# Antibody Fv substitutions against a SiaC family protein

The target was a bacterial SiaC family regulatory phosphoprotein domain-containing protein.

Target sequence: MENLYVAATKSSPEINFDCKNNILEIKGESYPENTAKFYTPVISWLNEYVDALDAEQVTVNIELIYFNSSSSKVLLDIFDIFDELAGQGKQITLNWIFDVENENVEEAGEEFQEDFESLTFNLVPKEED

Starting Fv, with VH and VL each numbered sequentially: VH: QVQLQESGPGLVKPSETLSLTCTVSGFSNRLKLYHWVRQAPGKGLEWLGVIFGSELSDYNTPFTSRLTISVDTSKNQFSLKLSSVTAADTAVYYCARDDKRPEFHWGQGTLVTVSS VL: EIVLTQSPDFQSVTPKEKVTITCRASQSVSNYFHWYQQKPDQSPKLLIKHASQSLSGIPSRFSGSGSGTDFTLTINSLEAEDAATYYCQQTQQVPPTFGQGTKLEIK

The two are predicted to dock like this:
Amino acid sequence: MENLYVAATKSSPEINFDCKNNILEIKGESYPENTAKFYTPVISWLNEYVDALDAEQVTVNIELIYFNSSSSKVLLDIFDIFDELAGQGKQITLNWIFDVENENVEEAGEEFQEDFESLTFNLVPKEED
Amino acid sequence: QVQLQESGPGLVKPSETLSLTCTVSGFSNRLKLYHWVRQAPGKGLEWLGVIFGSELSDYNTPFTSRLTISVDTSKNQFSLKLSSVTAADTAVYYCARDDKRPEFHWGQGTLVTVSS
Amino acid sequence: EIVLTQSPDFQSVTPKEKVTITCRASQSVSNYFHWYQQKPDQSPKLLIKHASQSLSGIPSRFSGSGSGTDFTLTINSLEAEDAATYYCQQTQQVPPTFGQGTKLEIK
Repeated sequence: MENLYVAATKSSPEINFDCKNNILEIKGESYPENTAKFYTPVISWLNEYVDALDAEQVTVNIELIYFNSSSSKVLLDIFDIFDELAGQGKQITLNWIFDVENENVEEAGEEFQEDFESLTFNLVPKEED
Repeated sequence: QVQLQESGPGLVKPSETLSLTCTVSGFSNRLKLYHWVRQAPGKGLEWLGVIFGSELSDYNTPFTSRLTISVDTSKNQFSLKLSSVTAADTAVYYCARDDKRPEFHWGQGTLVTVSS
Repeated sequence: EIVLTQSPDFQSVTPKEKVTITCRASQSVSNYFHWYQQKPDQSPKLLIKHASQSLSGIPSRFSGSGSGTDFTLTINSLEAEDAATYYCQQTQQVPPTFGQGTKLEIK
């Protein structure tokens, strides 16, 4: 299978999924006008990826400045499948990367973290430049 | 081991609403995408829309004003409603589940005829 | 929307012949491109995924090639059971789309 790249727009994040190095990244803002249309190819790729996954380690990096409620539902779906894989013994590390001045995103990360028993969910403050 | 079964009336009168249900063994809202596709007699495959188990959906452009796809996780079902039907909506309707990106798990299809 | 155009629409073929079916996409779909076979009164059956990847349970006489916009399905030694309609599909973007179909009949 091949890597997935989707360029960011004003309302949708950059998707950079590297299946060769097992580093999956979502970055930017997520409030697409049609959440299902934007995320359908992303979820389809993830379905294939988790089915073909042989690697012992996967890194997931999420760096969102803002996201709406429909994007939050998709994020929970993504996190749930990695939590299941972690419960099966895969080493899945999810990094929730946030600006320390962005309290809303930090609080959302804390809430997500509480939902998962097996998934290593790290709250990673971003250093200011 | 995933099985999909379409059900609903085989005959619908013009201007009424076509309503179909797909029952899925092993239904899941986690990363699973559920689709409706149709095929008019002697014609090709036409994708109608997708729904996530989380109820997010998108529809093919010609159908956005007439089509509703919904999901009921408690019944392991998703459904299609197509309003204001005409004879052009006569087709075999397939439900499908996206478990792997290129591979749909298809139901067997059900013919719906729109006729007076 | 990405339009897929198959060629030919119809072909009458003799058993044991090599058959090729082409599909052209209106813009690049990379290798997010698949081939299906559909026999009368049956659901579509996946033959080839990702342009050229073979599948368990599919006879080796079926092969696919191409990338980007131009794709080919090849049947190297046609069998009578291969009489069917063949569809290409792209899954690069929503809506996923299908070609108009190629019907193969046996002479």

Nothing here was measured experimentally; all structures and binding effects were computational predictions.

## VH R101K

The first variant, VH R101K, came out level with the starting design in the prediction. In CDR-H3, Arg101 had no consistent partner, and lysine only grazed target Asp51. VL Asn31 lost its hydrogen bond to target Glu2 at no apparent cost. The starting design remained the current lead.

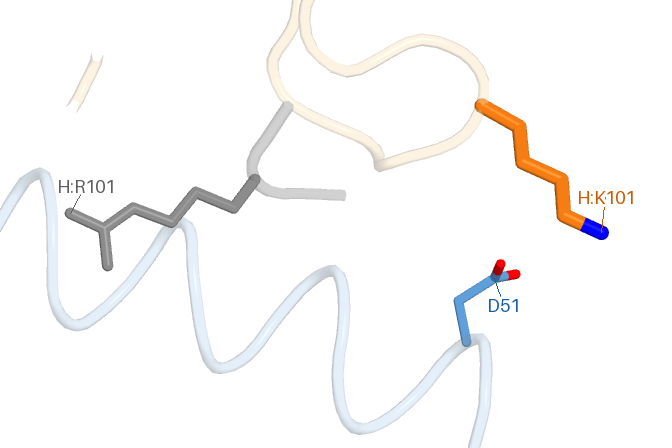
VH R101K near target Asp51, with the old binder laid onto the new pose, the old side chain in gray, the new one in orange and the target in blue. Each close-up shows one of several predicted models, with close polar atoms joined by dashes; only those that persist from model to model count as bonds in the text.

## VH D98T and R101K

Pairing VH D98T with R101K gave a variant that was far inferior by the score. In CDR-H3, Asp98 had hydrogen-bonded to target Ser44 and, through its backbone, to target Asn47. The variant could not be placed reliably on the target. Since R101K alone had been neutral, D98T was the likely cause, perhaps because a branched, uncharged threonine could not reproduce the carboxylate's interactions.

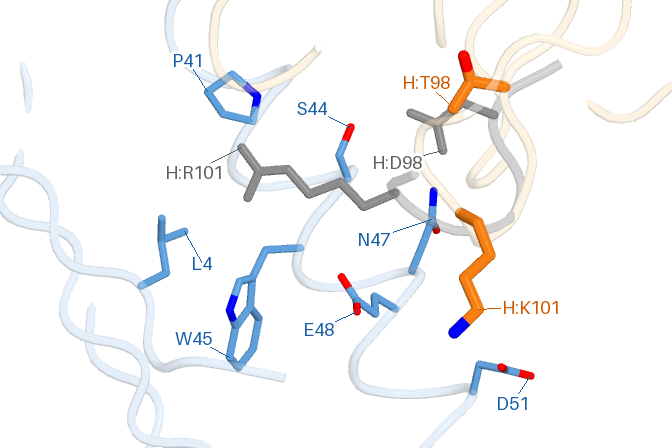
VH D98T and R101K, with target residues including Ser44, Trp45, Asn47, Glu48 and Asp51.

## VH F52L and R101K

With VH F52L and R101K, the Fv was expected to be a much stronger binder, and it became the current lead. In CDR-H2, Phe52 had rested against target Ala36, Tyr39, Thr40, Ile43 and Val74; leucine kept only Ala36 and Ile43. VH Lys101 found no regular partner, while VH Arg30 gained packing against target Asn47 and a hydrogen bond to its backbone.

The neutrality of R101K alone pointed to F52L. A smaller hydrophobic side chain may have let the Fv settle better against the helices, despite touching less of them itself.

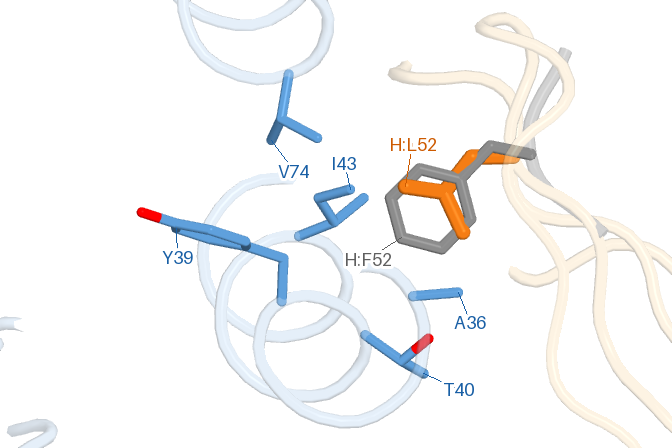
VH F52L among target Ala36, Tyr39, Thr40, Ile43 and Val74.

## VH L56D and K100G

Adding VH L56D and K100G put the variant ahead in the prediction, and both were carried forward. In CDR-H2, Leu56 had contacted target Thr35 and Ser70, whereas aspartate lay against Thr35 and Ala36. In CDR-H3, glycine gave up the packing of Lys100 against target Asp51 and only brushed Ser44, Asn47 and Glu48. VH Leu31 gained contact with target Ile78, and VH Asp98 lost packing against target Ser44. Glycine may have relaxed the loop, but the benefit could not be assigned to either substitution.

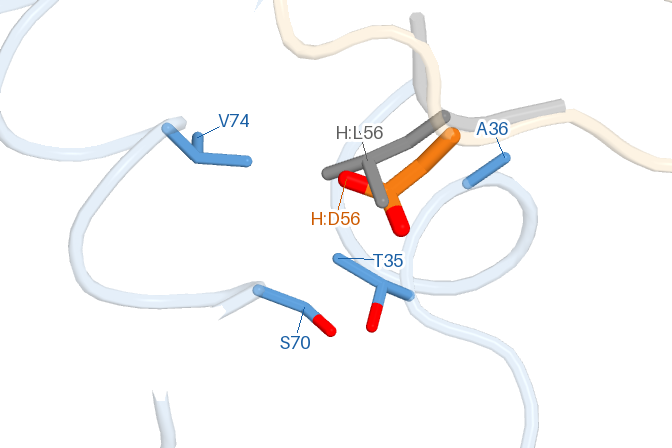
VH L56D beside target Thr35, Ala36, Ser70 and Val74.

## VH D56F and K101R

By the score, VH D56F with the reversion K101R was about equal to the current lead, and neither was kept. VH Phe56 retained target Thr35, left Ala36 and reached Ser70, Lys73 and Val74. VH Arg101, unlike the lysine, leaned on target Ser44 and Trp45 and made a backbone hydrogen bond to Ser44. The wider contact brought no net advantage, although opposing effects could have cancelled.

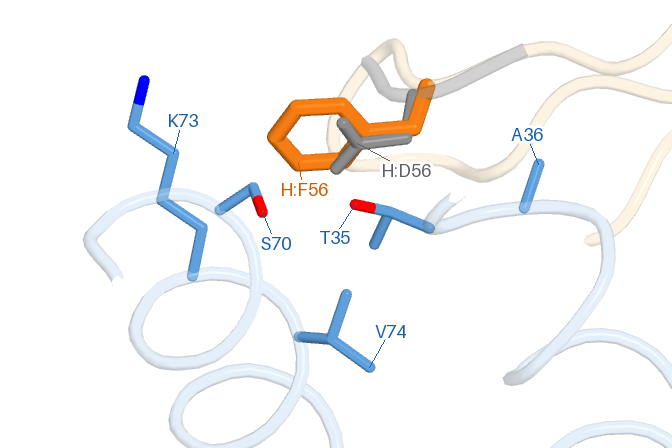
VH D56F with target Thr35, Ala36, Ser70, Lys73 and Val74.

## VH L33F

The single substitution VH L33F was expected to make a much weaker binder. In CDR-H1, Leu33 had nestled against target Thr40, Ile43 and Ser44, along one face of a helix. With phenylalanine, no dependable binding orientation emerged. Both side chains are hydrophobic, so size or shape was the probable difficulty: a rigid ring may not have fitted so close to the helix.

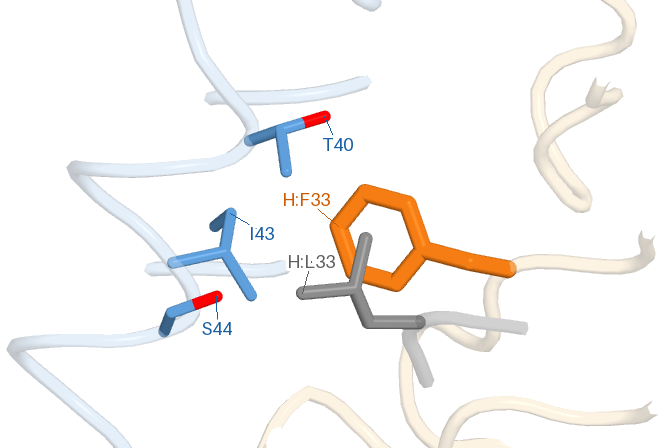
VH L33F next to target Thr40, Ile43 and Ser44.

## VH L52G and D98N

The variant carrying VH L52G and D98N came out far behind in the prediction, with its position on the target uncertain. Glycine removed the side chain that had met target Ala36 and Ile43, and asparagine neutralized the aspartate that had bonded to target Ser44. A gap in the hydrophobic packing, an altered hydrogen-bond partner or both could have been responsible.

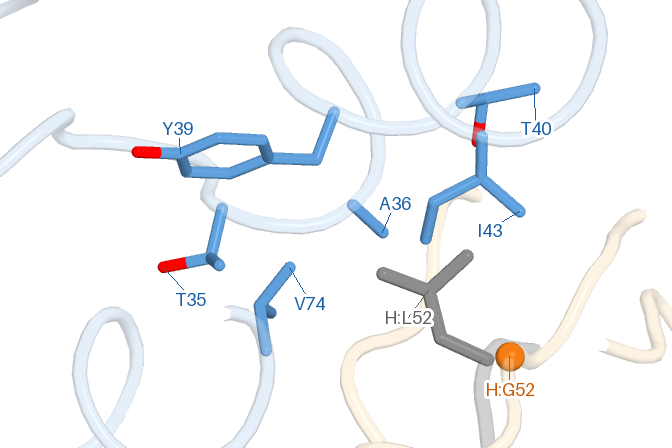
VH L52G, with the variant laid onto the earlier design's pose, near target Ala36, Tyr39, Thr40, Ile43 and Val74.

## VH S57T

VH S57T left predicted binding essentially unchanged and was not retained. Serine and threonine alike only skimmed target Asn34 and Ala36. This CDR-H2 position apparently had room for an extra methyl group but offered it little to pack against.

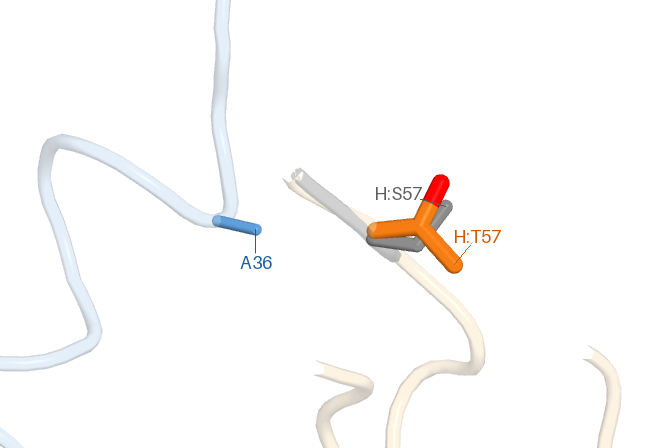
VH S57T near target Ala36.

## VH N29G and L31E

Together, VH N29G and L31E were far inferior by the score. In CDR-H1, Leu31 had sat among target Ile43, Leu46, Asp77, Ile78 and Ile81. Glutamate preserved only the Ile81 packing and the backbone hydrogen bond to target Asn47, and it brought negative charge close to target Asp80 and Glu84.

VH Gly29 lost the asparagine's faint contacts, VH Arg30 left target Val50, and VH Asp98 lost its backbone bond to Asn47. A carboxylate in a hydrophobic patch with an acidic rim seemed the likelier problem, though it was not tested alone.

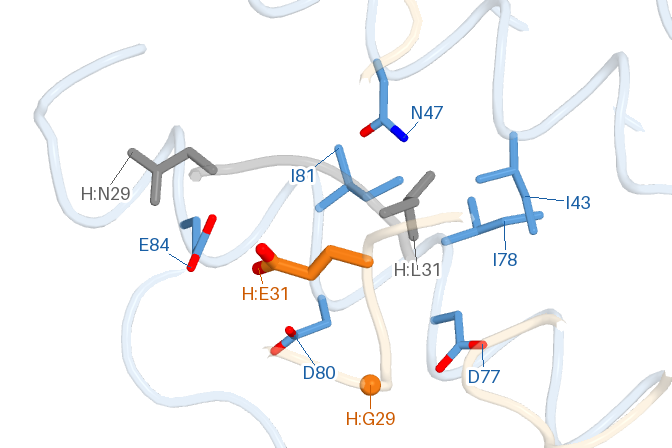
VH L31E and N29G, with target Ile43, Asn47, Ile78, Asp80, Ile81 and Glu84.

## VH S54Y and D99T

A much weaker binder was expected from VH S54Y with D99T. In CDR-H2, Ser54 had fitted against target Lys73 and Val74, its backbone hydrogen-bonded to Asp77; tyrosine held none of these. VH position 99 stayed marginal as threonine.

VH Arg30 lost its hold on target Val50 and the Asn47 backbone, and new contacts, including a salt bridge from VH Glu55 to target Lys73, did not compensate. Tyrosine may have been too bulky for the serine's place, although D99T could also have contributed.

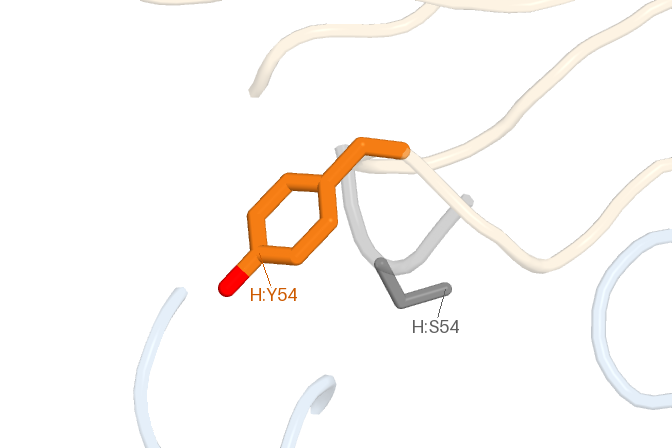
VH S54Y, with the old binder laid onto the new pose and no target residue close enough to draw.

## VH D56Y and D99K

VH D56Y with D99K roughly tied with the current lead in the prediction, so the lead stood. VH Tyr56 kept target Thr35 and exchanged Ala36 for Ser70 and Lys73, while VH Lys99 scarcely reached target Asn47. Hydrogen bonds around target Ser44 and Asn47 were rearranged, with both gains and losses. As with phenylalanine, VH position 56 appeared to tolerate a ring without profiting from it.

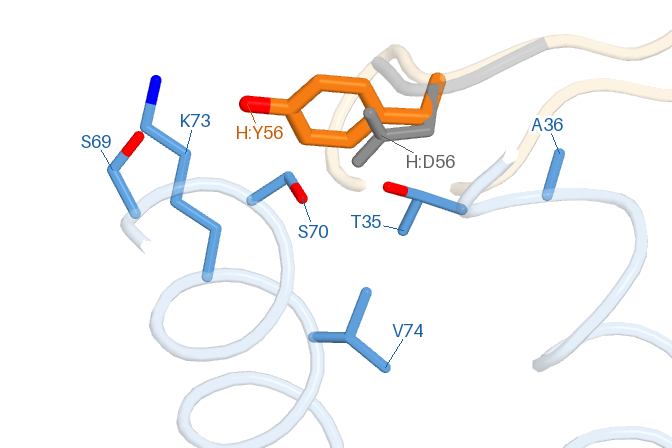
VH D56Y alongside target Thr35, Ala36, Ser70, Lys73 and Val74.

## VH N29F and L31V

The combination of VH N29F and L31V came out behind in the prediction. VH Val31 kept the backbone bond to target Asn47, but of the leucine's packing partners only Ile81 remained. VH Phe29 merely grazed target Glu84, and VH Arg30 lost its contacts with target Asn47 and Val50. Valine was plausibly too short to fill the hydrophobic patch, though its effect was not separated from that of N29F.

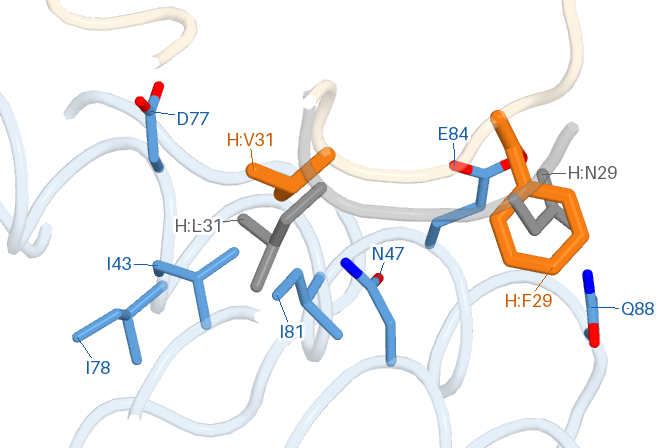
VH L31V and N29F, with target Ile43, Asn47, Ile78, Ile81 and Glu84.

## VH L31S and S54H

VH L31S with S54H proved far inferior by the score. VH Ser31 likewise retained only target Ile81 and the backbone bond to Asn47, and VH Arg30 withdrew from target Asn47 and Asp51. VH His54 still lay against target Lys73 and Val74 and hydrogen-bonded to Asp77. Because histidine kept the serine's partners, lost hydrophobic packing at VH position 31 was the more plausible explanation, if an unproven one.

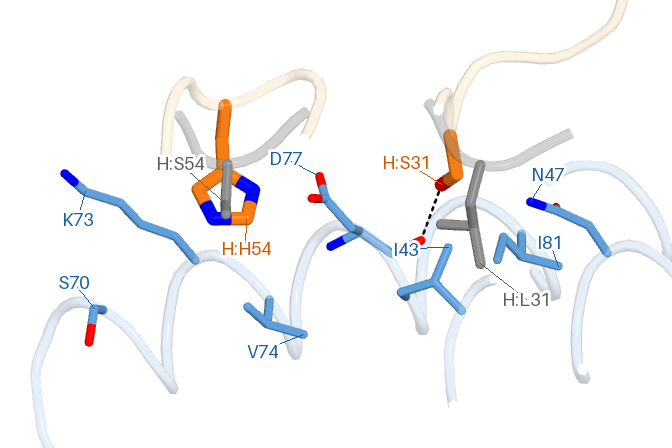
VH L31S and S54H among target Ile43, Asn47, Lys73, Val74, Asp77 and Ile81.

## VL Q92K

VL Q92K was expected to give a stronger binder, and this variant became the current lead. In CDR-L3, Gln92 had made no lasting contact, and lysine only brushed target Pro41. Elsewhere, VH Asp98 gained packing against target Ser44 and a hydrogen bond to Asn47, VH Lys101 met target Asp51, and VH Arg30 lost its bond to the Asn47 backbone.

The new lysine's own contacts did not explain the gain. Its positive charge may have suited this acidic target, or it may have shifted the Fv slightly.

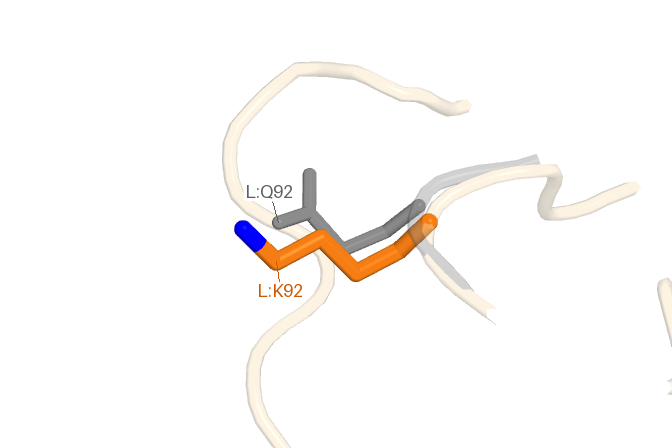
VL Q92K, with no target residue near enough to be drawn.

## VL Y32V

The prediction placed VL Y32V on a par with the current lead, and the tyrosine stayed. In CDR-L1, Tyr32 had made only glancing contact with target Asn3, Leu4 and Trp45, and valine made none that persisted. VL His50 also lost its hydrogen bond to target Glu48, suggesting that these light-chain contacts contributed little.

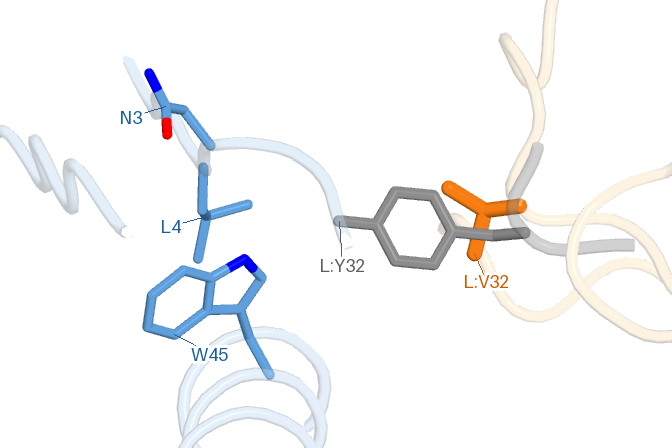
VL Y32V near target Asn3, Leu4 and Trp45.

## VH G100L

With VH G100L, the variant fell far behind in the prediction. Glycine had lightly touched target Asn47, Glu48 and Asp51, and leucine just reached Glu48. The clearer losses were nearby: VH Asp98 gave up a hydrogen bond to target Asn47, VH Lys101 left target Asp51, and VH Arg30 left target Val50. Glycine's small size or backbone freedom probably helped CDR-H3 present its other residues to the helix.

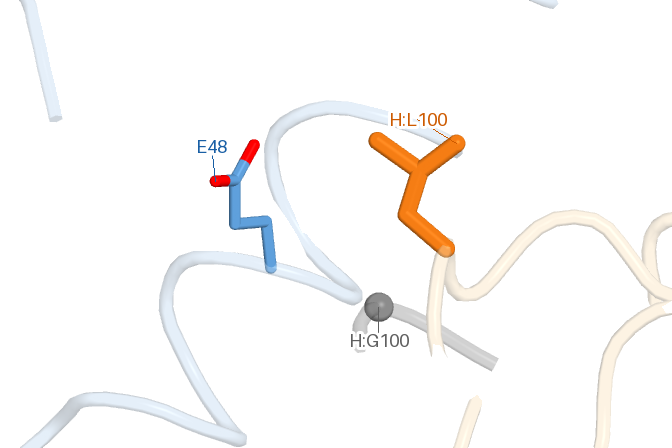
VH G100L near target Glu48, with the old binder laid onto the new pose.

## VH L52I and D58L

VH L52I with D58L yielded a variant expected to bind much more weakly. VH Ile52 kept target Ala36 and Ile43 and added Thr35. VH Asp58 had formed a hydrogen bond with target Asn34 and a salt bridge with Lys37, whereas leucine simply rested against Lys37. VH Ser57 gained a backbone bond to Asn34, but VH Ser54 lost target Val74 and Asp77. Removing the charge pair was a plausible cause, although the β-branched isoleucine might also have displaced CDR-H2.

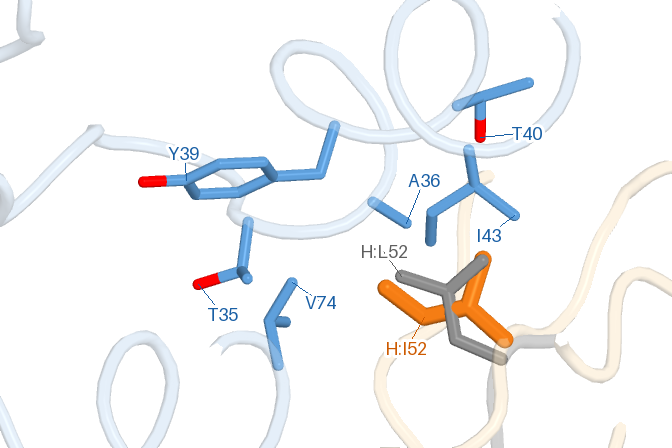
VH L52I among target Thr35, Ala36, Tyr39, Thr40, Ile43 and Val74.

## The final design: VH F52L, L56D, K100G and R101K with VL Q92K

The best design overall was the lead established by VL Q92K. It was far superior to the starting Fv by the score, and its interface was predicted with confidence.

Final sequence: VH: QVQLQESGPGLVKPSETLSLTCTVSGFSNRLKLYHWVRQAPGKGLEWLGVILGSEDSDYNTPFTSRLTISVDTSKNQFSLKLSSVTAADTAVYYCARDDGKPEFHWGQGTLVTVSS VL: EIVLTQSPDFQSVTPKEKVTITCRASQSVSNYFHWYQQKPDQSPKLLIKHASQSLSGIPSRFSGSGSGTDFTLTINSLEAEDAATYYCQQTKQVPPTFGQGTKLEIK

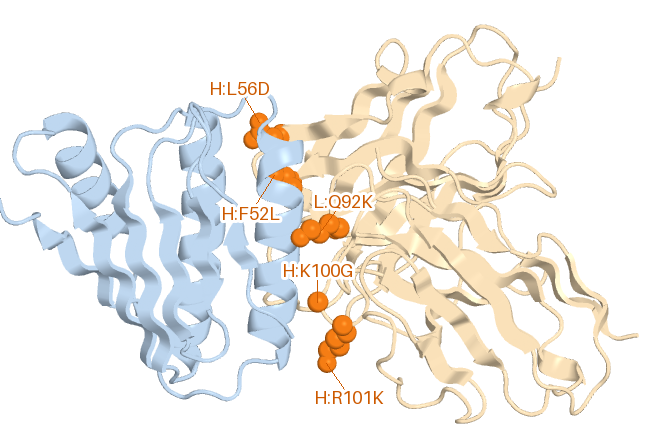
The whole final complex, with the target in pale blue, the binder in pale orange and the side chains that differ from the start as orange spheres.

## What this target wanted from a binder

The predictions favored medium-sized aliphatic side chains against the target's helices: VH Leu31 in the patch around target Ile43, Leu46, Ile78 and Ile81, VH Leu33 beside target Thr40, Ile43 and Ser44, and VH Leu52 on target Ala36 and Ile43. Around these they favored polar anchors, with VH Asp98 bonded to target Ser44 and Asn47, VH Asp58 paired with target Asn34 and Lys37, and VH Ser54 close to target Lys73, Val74 and Asp77. VH Arg30 formed a salt bridge with target Asp51 but was never varied.

Glycine at VH 100 and lysine at VL 92 were preferred despite little direct contact, while VH 56, 57 and 101 and VL 32 appeared permissive.

The clearest things to avoid were phenylalanine at VH 33 and leucine at VH 100. Paired substitutions also argued, less directly, against shorter or charged residues at VH 31, phenylalanine or glycine at VH 52, tyrosine at VH 54, and loss of the aspartate at VH 58 or 98. Overall, the predictions favored side chains that fitted their site over larger ones that simply touched more of the target.